Substitutions in a nanobody against Decorator protein D

The target, Decorator protein D: MLMTLMASLPNLLAGNFDLGSWEPTQIHSGEADIVTDGEPVGVAFAKYQVIARANAGANAGKLVPWDPAGSDGAELAIGIANEAGVPGTYAPYYCGGVFNPDAIVWPASVTSVAARKAAFARTNIQITTLY

The starting nanobody, numbered sequentially like the target: QVQLQESGGGLVQAGGSLRLSCAASGRIDSFFSMGWYRQAPGKERELVATILSDGTIYYADSVRGRFTIARDNAKNTVYLQMNSLNPEDTAVYYCNAIYFGYGTGRLEDYWGQGTQVTVSS

This is the structural model for those sequences.
Amino acid sequence: MLMTLMASLPNLLAGNFDLGSWEPTQIHSGEADIVTDGEPVGVAFAKYQVIARANAGANAGKLVPWDPAGSDGAELAIGIANEAGVPGTYAPYYCGGVFNPDAIVWPASVTSVAARKAAFARTNIQITTLY
Amino acid sequence: QVQLQESGGGLVQAGGSLRLSCAASGRIDSFFSMGWYRQAPGKERELVATILSDGTIYYADSVRGRFTIARDNAKNTVYLQMNSLNPEDTAVYYCNAIYFGYGTGRLEDYWGQGTQVTVSS
């Protein structure tokens, strides 16, 4: 009973834990895999959105939404926003860990499991489907 | 789609106060953030204060304790109460609003035309 409830419940049954509000848990206890310091925000992004760091233009050195069709660093995912960011603020982000891809805000063009995994291939982030 | 109308700027002596208003019209159902940025001559535009839809408020360090931002959700209007003004606060103040674009799936920025604030010594 409890094992079945634990296997099926955490993601679905409590009002605070529906599928759309499931939050990444700390799967890694290592401090090196979680960024606690903020970086400057150039372009707004939502909580749990995949982000990049621009390397040219007005936003050079600043966090922007990841855009796989973009340029100037926007095409290179670096992490996942752990809170919303607005221009002129500093935002922390996850730079490592194992995350549920259903909780992540992806570009509309990135829908396949293969493309989503490939986005983080040069990072310490892994995504996994929970079955 | 969203238009922003700013008001409340002007000339004021050091130590004085001003209240800026910015009213958003058009689409109002996907509000993400509203706030104020400023740009002095020869400088980059910088954040002054902003409110996110979840109630989170940011202030630039240079204005914390002197400026207060508040939003009237019913009127879709953000206010910036600026107290203890000093000459370094002289700038064009721009209202910024960010909305979720249902047609694009992206956050969309909207800017006012700017209102001049001049603080004389």
């Amino acid at each position: 009973m409890l094992m079945t409830l634990m296997a099926s419940l955490p993601n679905l049954l409590a009002g605070n834990f529906d599928l759309g509000s499931w939050e990444p848990t700390q799967i890694h206890s290592g401090e090196a895999d979680i960024v606690t310091d903020g970086e400057p925000v150039g372009v707004a992004f939502a909580k749990y959105q995949v982000i990049a760091r621009a390397n040219a233009g007005a936003n050079a050195g600043k966090l922007v939404p990841w855009d796989p069709a973009g340029s100037d660093g926007a095409e290179l995912a670096i992490g996942i926003a752990n809170e919303a960011g607005v221009p002129g603020t500093y935002a922390p982000y996850y730079c490592g860990g194992v995350f549920n891809p259903d909780a992540i805000v992806w570009p509309a063009s990135v829908t396949s499991v293969a493309a989503r995994k490939a986005a983080f291939a040069r990072t310490n982030i892994q995504i996994t489907t929970l079955y | 789609q969203v238009q922003l109308q700013e008001s409340g700027g002007g000339l004021v002596q050091a130590g004085g106060s001003l209240r800026l208003s910015c009213a958003a019209s058009g689409r109002i159902d996907s509000f993400f953030s509203m706030g104020w940025y400023r740009q002095a001559p020869g400088k980059e535009r910088e954040l002054v204060a902003t409110i996110l839809s979840d109630g989170t408020i940011y202030y630039a360090d240079s204005v914390r304790g002197r400026f207060t931002i508040a939003r009237d959700n019913a009127k879709n209007t953000v206010y910036l109460q600026m107290n203890s003004l000093n000459p370094e606060d002289t700038a064009v103040y721009y209202c910024n609003a960010i909305y979720f674009g249902y047609g694009t799936g992206r956050l969309e920025d909207y800017w006012g035309q700017g209102t001049q604030v001049t603080v004389s010594s």

All structures and changes in binding described here were computed, not measured.

The first trial made three substitutions in CDR3 of the starting design, which served as the reference: R106F, L107I and E108D. The binder's Leu107 had rested against target Ala44 and Phe45, while its Arg106 and Glu108 had no lasting partners. Computed binding went down sharply. The variant could not be placed reliably on the target, so the loss could not be traced to any one residue.

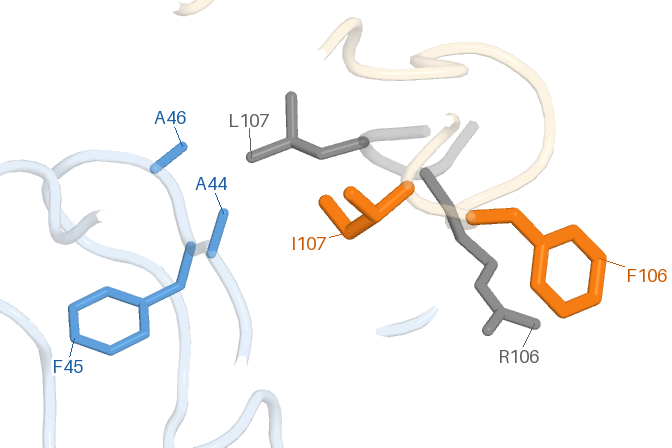
L107I and R106F are overlaid on the earlier pose near target Ala44, Phe45 and Ala46, with old side chains gray, new ones orange and target residues blue, as in all close-ups. Each close-up shows one of several predicted models, with close polar atoms joined by dashes; the text goes by what most predictions agree on, which may be fewer bonds.

The second trial combined R106F and L107I with Y102R, replacing a CDR3 tyrosine that made no consistent contact. The calculation strongly disfavored this variant, which again lacked a dependable pose. Isoleucine branches closer to the backbone than leucine and might have disturbed the fit at target Ala44 and Phe45, but the shared R106F was also a suspect.

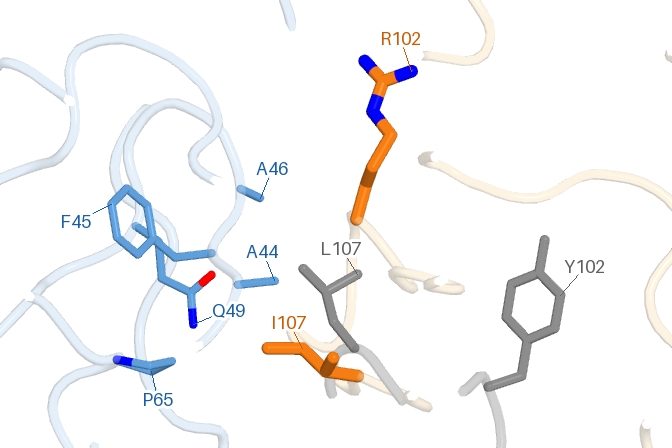
L107I and Y102R are overlaid on the earlier pose near target Ala44, Phe45, Ala46, Gln49 and Pro65.

Trial 3 joined R106F to G103R in CDR3 and Y58K in CDR2. Of the three old residues only Tyr58 had engaged the target, at Val86 and Thr89. The modelled interaction got stronger, and this variant became the reference. In a shifted pose, binder Phe106 lay against target Pro65, Asp67 and Pro107, Lys58 retained only Thr89, and Arg103 grazed target Ala108. Two backbone hydrogen bonds appeared, from binder Thr104 to the backbone of target Ala108 and from binder Gly105 to target Gln49. Aromatic rings stack well on prolines, so Phe106 may have anchored the loop, although it had not sufficed in the earlier combinations.

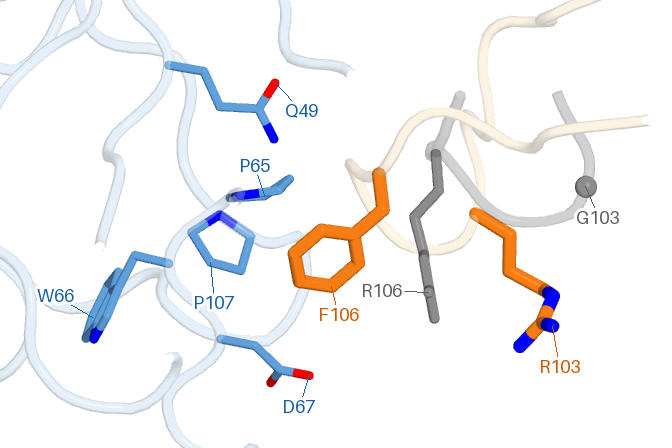
R106F and G103R are shown with target Gln49, Pro65, Trp66, Asp67 and Pro107.

Trial 4 applied F106Y and L107I to the adjacent binder residues that covered the target's two prolines and its Ala44 and Phe45. The result was expected to be a much weaker binder. As the pose moved, Tyr106 held only target Pro107, and Ile107 slid to Phe45 and Ala46. Binder Phe32 picked up Phe45, but the Gly105 hydrogen bond broke. The added hydroxyl or the new branching may have pushed the loop out of register.

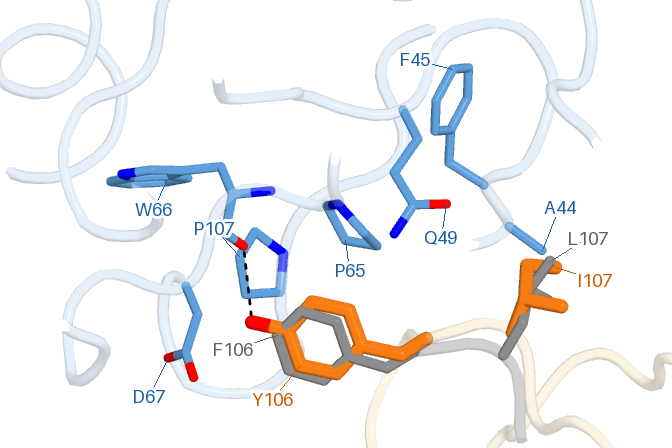
F106Y and L107I are shown with target Ala44, Phe45, Gln49, Pro65, Asp67 and Pro107.

Trial 5 reached into all three CDRs with F32H, L52S and F106D. Binder Phe32 had covered target Ala46 and Ala84, Leu52 had brushed Ala84 and Val86, and Phe106 had occupied the proline patch. Computed binding fell steeply, and no trustworthy pose emerged. Polar groups probably suited these largely nonpolar surfaces poorly, and an aspartate near target Asp67 would also risk charge repulsion.

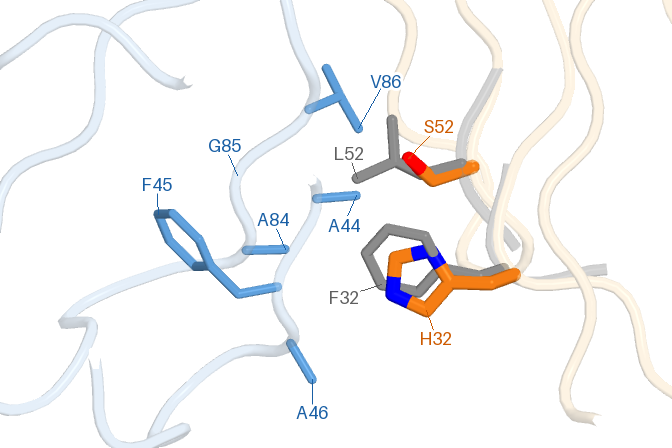
F32H and L52S are overlaid on the earlier pose near target Phe45, Ala46, Ala84 and Val86.

In trial 6, T104Q accompanied F106Y. Binder Thr104 had bonded through its backbone to target Ala108, and Phe106 had contacted Pro65, Asp67 and Pro107. The modelled interaction got weaker. In the altered pose Gln104 simply leaned on Ala108, while Tyr106 only skimmed Asp67. Giving up both a hydrogen bond and the proline contacts was a plausible cause.

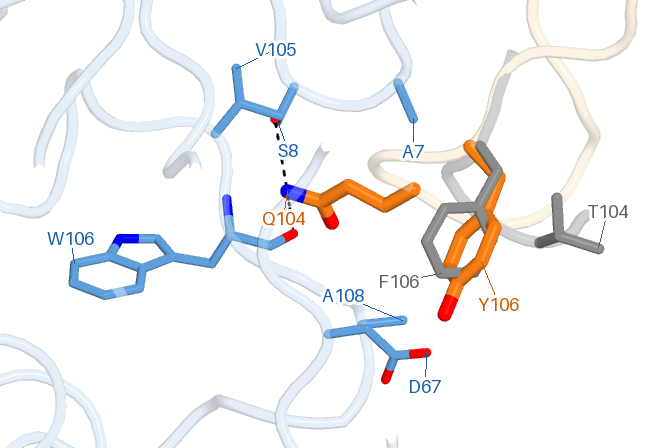
T104Q and F106Y are shown with the old binder overlaid on the new pose, near target Asp67, Val105, Trp106 and Ala108.

Trial 7 introduced S33D in CDR1 with I98S and F106W in CDR3. Binder Ser33 had lightly touched target Val86, Ile98 had met Ala44, and Phe106 had lain on the prolines. This combination was heavily disfavored by the calculation, and its placement was uncertain. Tryptophan may have been too bulky, or aspartate costly to bury beside a valine.

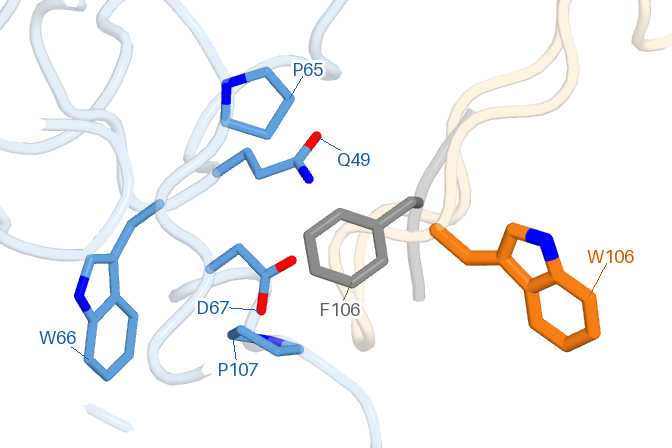
F106W is overlaid on the earlier pose near target Gln49, Pro65, Asp67 and Pro107.

Trial 8 shortened two binder side chains through I98A and F106V, the first facing target Ala44 and the second the proline patch. The variant was expected to be a far weaker binder. No reliable complex was obtained. Valine preserved nonpolar character, but probably lacked the reach and flat face needed to span both prolines.

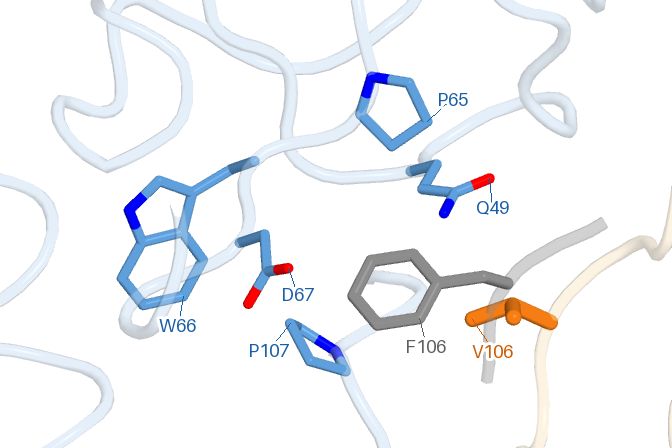
F106V is overlaid on the earlier pose near target Gln49, Pro65, Asp67 and Pro107.

Trial 9 made G101N and E108D, at two CDR3 positions without persistent target contacts. Computed binding went up greatly, and both substitutions entered the reference. Neither Asn101 nor Asp108 of the binder found a steady partner on the target, so contacts did not explain the gain. An effect on the loop's preferred shape was one possibility.

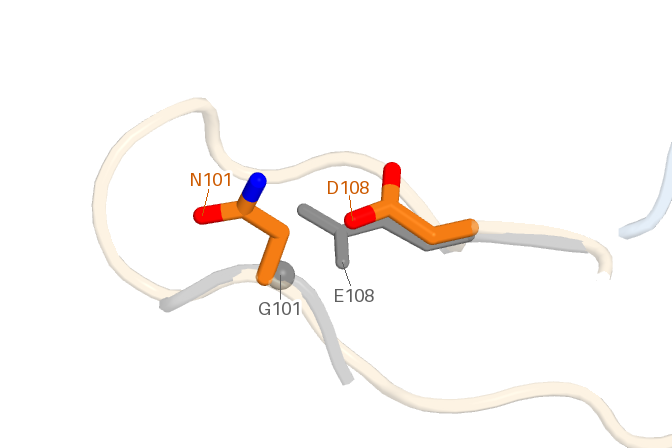
G101N and E108D are shown with the old binder overlaid on the new pose, with no target residue near enough to draw.

Trial 10 paired L52R with I98L. Binder Leu52 had sat at the edge of target Ala84 and Val86, and Ile98 against Ala44. The modelled interaction became much weaker, leaving no credible pose. A long, charged arginine seemed a poor match for small nonpolar neighbors, although the change at position 98 could also have contributed.

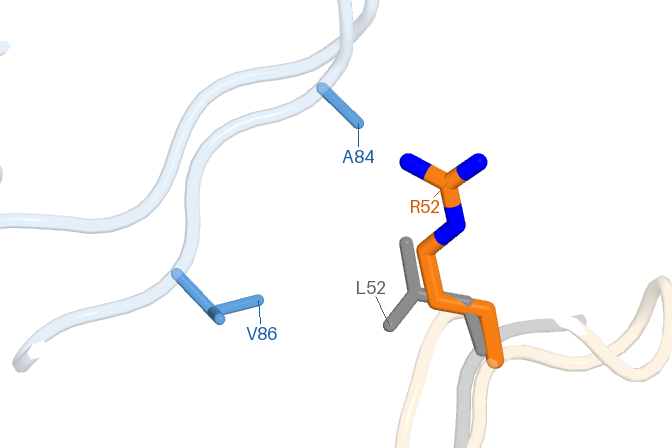
L52R is overlaid on the earlier pose near target Ala84 and Val86.

Trial 11 restored two starting residues with F106R and D108E. Binder Phe106 had contacted target Pro65, Asp67 and Pro107, whereas Asp108 had no regular partner. Computed binding dropped a long way. Arg106 made no stable contact, despite the acidic Asp67 at that site. The pose changed, and although binder Leu52 settled onto target Val86, the hydrogen bonds of Thr104 and Gly105 both disappeared. This suggested that the ring had helped hold the neighboring backbone in place.

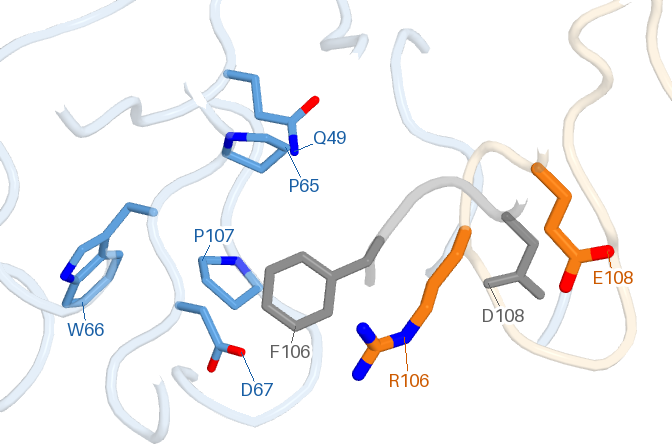
F106R and D108E are shown with target Gln49, Pro65, Trp66, Asp67 and Pro107.

Trial 12 tested Y99F, Y102R and L107I in CDR3. Binder Tyr99 had no steady contact, Tyr102 had grazed target Met6, Leu9 and Ala108, and Leu107 had covered Ala44 and Phe45. The calculation disfavored the set by a wide margin. Phe99 remained unengaged, Arg102 brushed target Val105, and in the new pose Ile107 moved to Val43 and Ala44. Leaving the hydrophobic ring of Phe45 may have been costly.

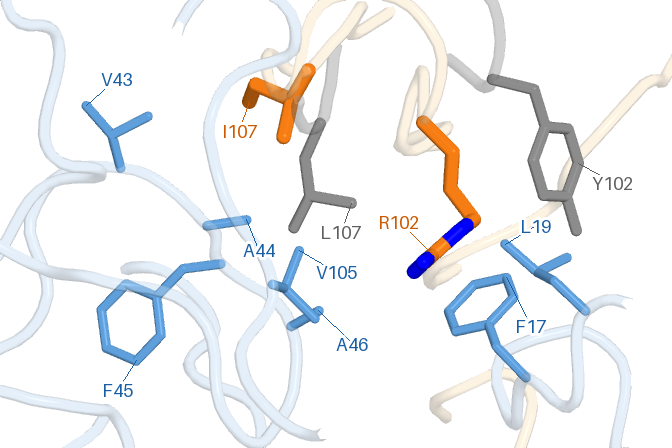
L107I and Y102R are shown with target Phe17, Val43, Ala44, Phe45 and Val105.

Trial 13 combined F32L and S33P in CDR1 with Y102P in CDR3. Binder Phe32 had spanned target Phe45, Ala46 and Ala84, while Ser33 and Tyr102 had made only glancing contacts. A much weaker binder was expected, and the model gave it no definite position. Leucine offered less surface than the ring, and the two prolines may have forced unsuitable backbone shapes.

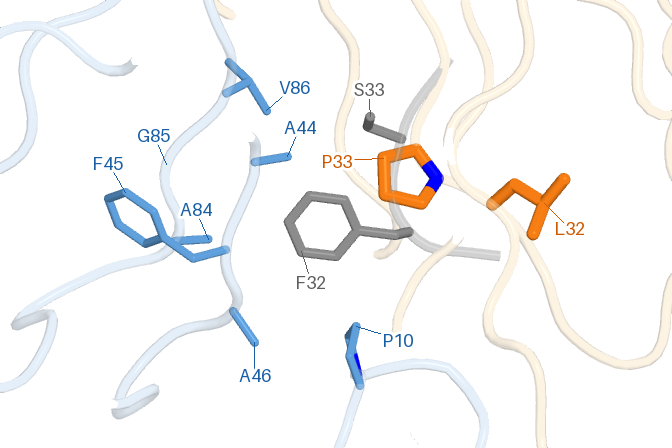
F32L and S33P are overlaid on the earlier pose near target Phe45, Ala46, Ala84 and Val86.

Trial 14 consisted of F100Y, T104A and F106Y. Binder Phe100 had lacked a firm contact, Thr104 had bonded to target Ala108, and Phe106 had rested on the proline patch. Computed binding went down markedly. Tyr100 gained no partner, and Ala104 preserved the main-chain bond, which evidently did not require threonine. Tyr106 contacted target Gln49, Pro65, Trp66 and Pro107 and hydrogen-bonded to the Trp66 backbone, but the pose shifted and the bond from Gly105 to Gln49 was lost. The tyrosine's new contacts may have come at the expense of the loop's overall fit.

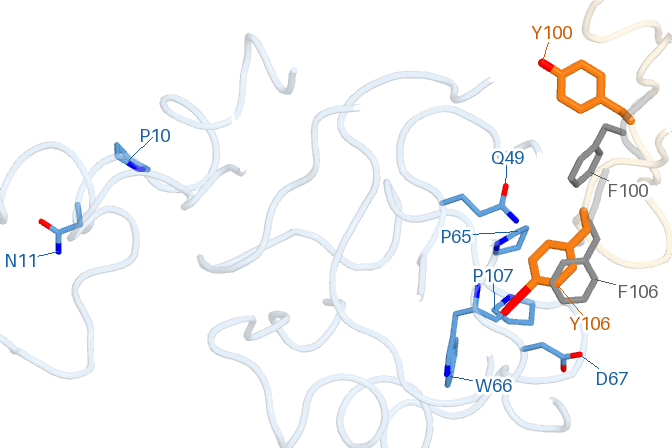
F106Y and F100Y are shown with target Pro10, Gln49, Pro65, Trp66, Asp67 and Pro107.

Trial 15 brought together I98A, Y102R and L107I. Binder Ile98 had touched target Ala44, Leu107 both Ala44 and Phe45, and Tyr102 had skimmed Met6, Leu9 and Ala108. The variant was favored by the calculation and became the reference. Ala98 made no lasting contact and Arg102 just reached target Ala108, but Ile107 now spanned Ala44, Phe45 and Ala46. With the pose adjusted, binder Leu52 pressed on Val86 and Phe32 let go of Ala46. Trial 12 had differed only in carrying Y99F instead of I98A, so either the smaller residue 98 made room for Ile107 or Tyr99 was important to retain.

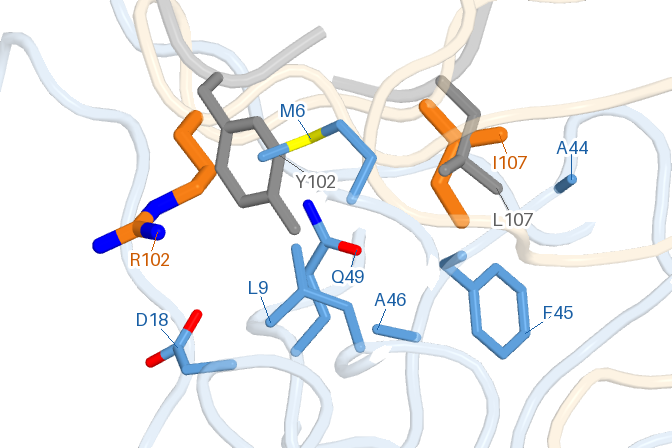
L107I and Y102R are shown with target Met6, Leu9, Ala44, Phe45 and Ala46.

Trial 16 made R103G, F106L and I107V. Binder Arg103 had been in marginal contact with target Ala108, Phe106 had covered the proline patch, and Ile107 the stretch from Ala44 to Ala46. The modelled interaction weakened greatly. Gly103 still grazed Ala108 and binder Lys58 gained target Thr89, but Leu106 kept only Pro65 and Val107 fell short of Ala46. The smaller side chains probably left both patches underfilled.

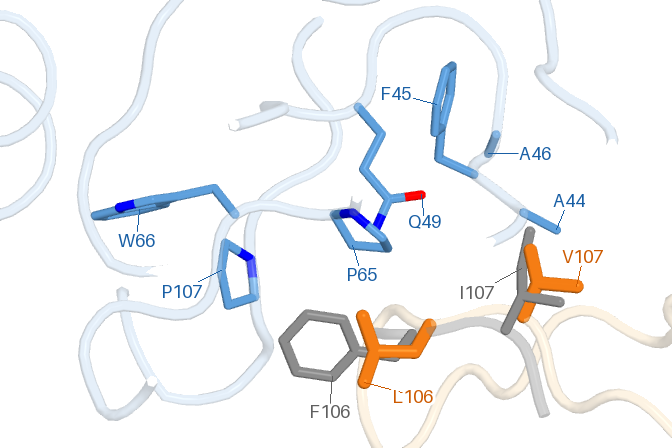
I107V and F106L are shown with target Ala44, Phe45, Ala46, Pro65 and Pro107.

Trial 17 used F106L and I107L, placing leucine at both binder positions that had covered those patches. Computed binding was far lower. Leu106 reached only target Pro107, and Leu107 only Ala44 and Phe45. The pose moved, and binder Phe32 regained Ala46, but Phe100 lost a contact with target Val105 and Gly105 lost its hydrogen bond. Leucine at 106 again seemed unable to bridge the two prolines.

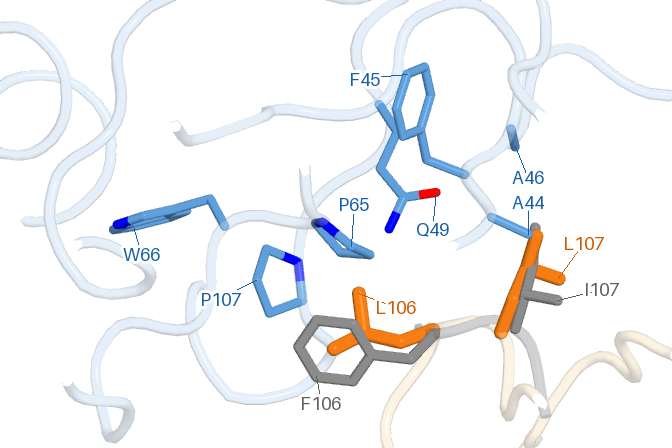
F106L and I107L are shown with target Ala44, Phe45, Ala46, Gln49, Pro65 and Pro107.

The best design was therefore that of trial 15, carrying Y58K, I98A, G101N, Y102R, G103R, R106F, L107I and E108D. It was expected to be a much stronger binder than the start, and its interface was modelled with confidence.

Its sequence: QVQLQESGGGLVQAGGSLRLSCAASGRIDSFFSMGWYRQAPGKERELVATILSDGTIKYADSVRGRFTIARDNAKNTVYLQMNSLNPEDTAVYYCNAAYFNRRTGFIDDYWGQGTQVTVSS

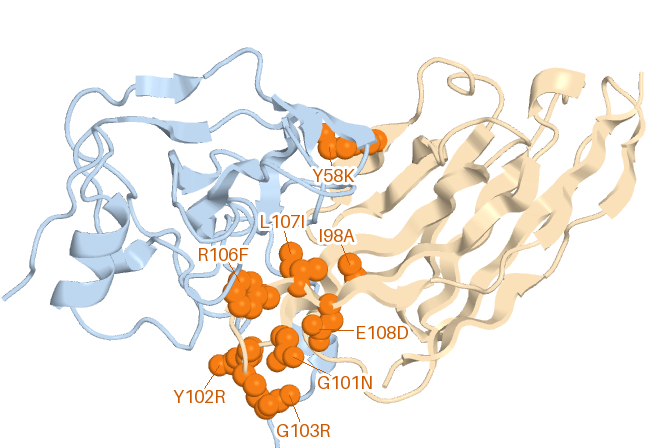
The whole final complex is shown with the target pale blue, the binder pale orange and the side chains that differ from the start as orange spheres.

Overall, the predictions favored nonpolar packing on the target's loops, supported by backbone hydrogen bonds. In CDR3, they favored phenylalanine at binder position 106, across target Pro65, Asp67 and Pro107, and isoleucine at 107, along Ala44 to Ala46. Isoleucine succeeded only in the combination with Ala98 and Arg102. The main chain at binder positions 104 and 105 bonded to target Ala108 and Gln49, and Phe100 lay against target Phe17 and Val105. Outside CDR3, binder Phe32 covered target Phe45, Ala84 and Val86, Leu52 also met Val86, and framework Tyr37 both rested on Pro87 and hydrogen-bonded to its backbone. The pair Asn101 and Asp108 was favored without any direct contact.

The calculation disfavored every variant that replaced Phe106, whether with a charged, aliphatic or larger aromatic residue, as well as those with polar residues at 32 or 52, prolines at 33 and 102, or a broken Gly105 hydrogen bond. Because substitutions always came in groups, these preferences were inferences about combinations rather than isolated effects.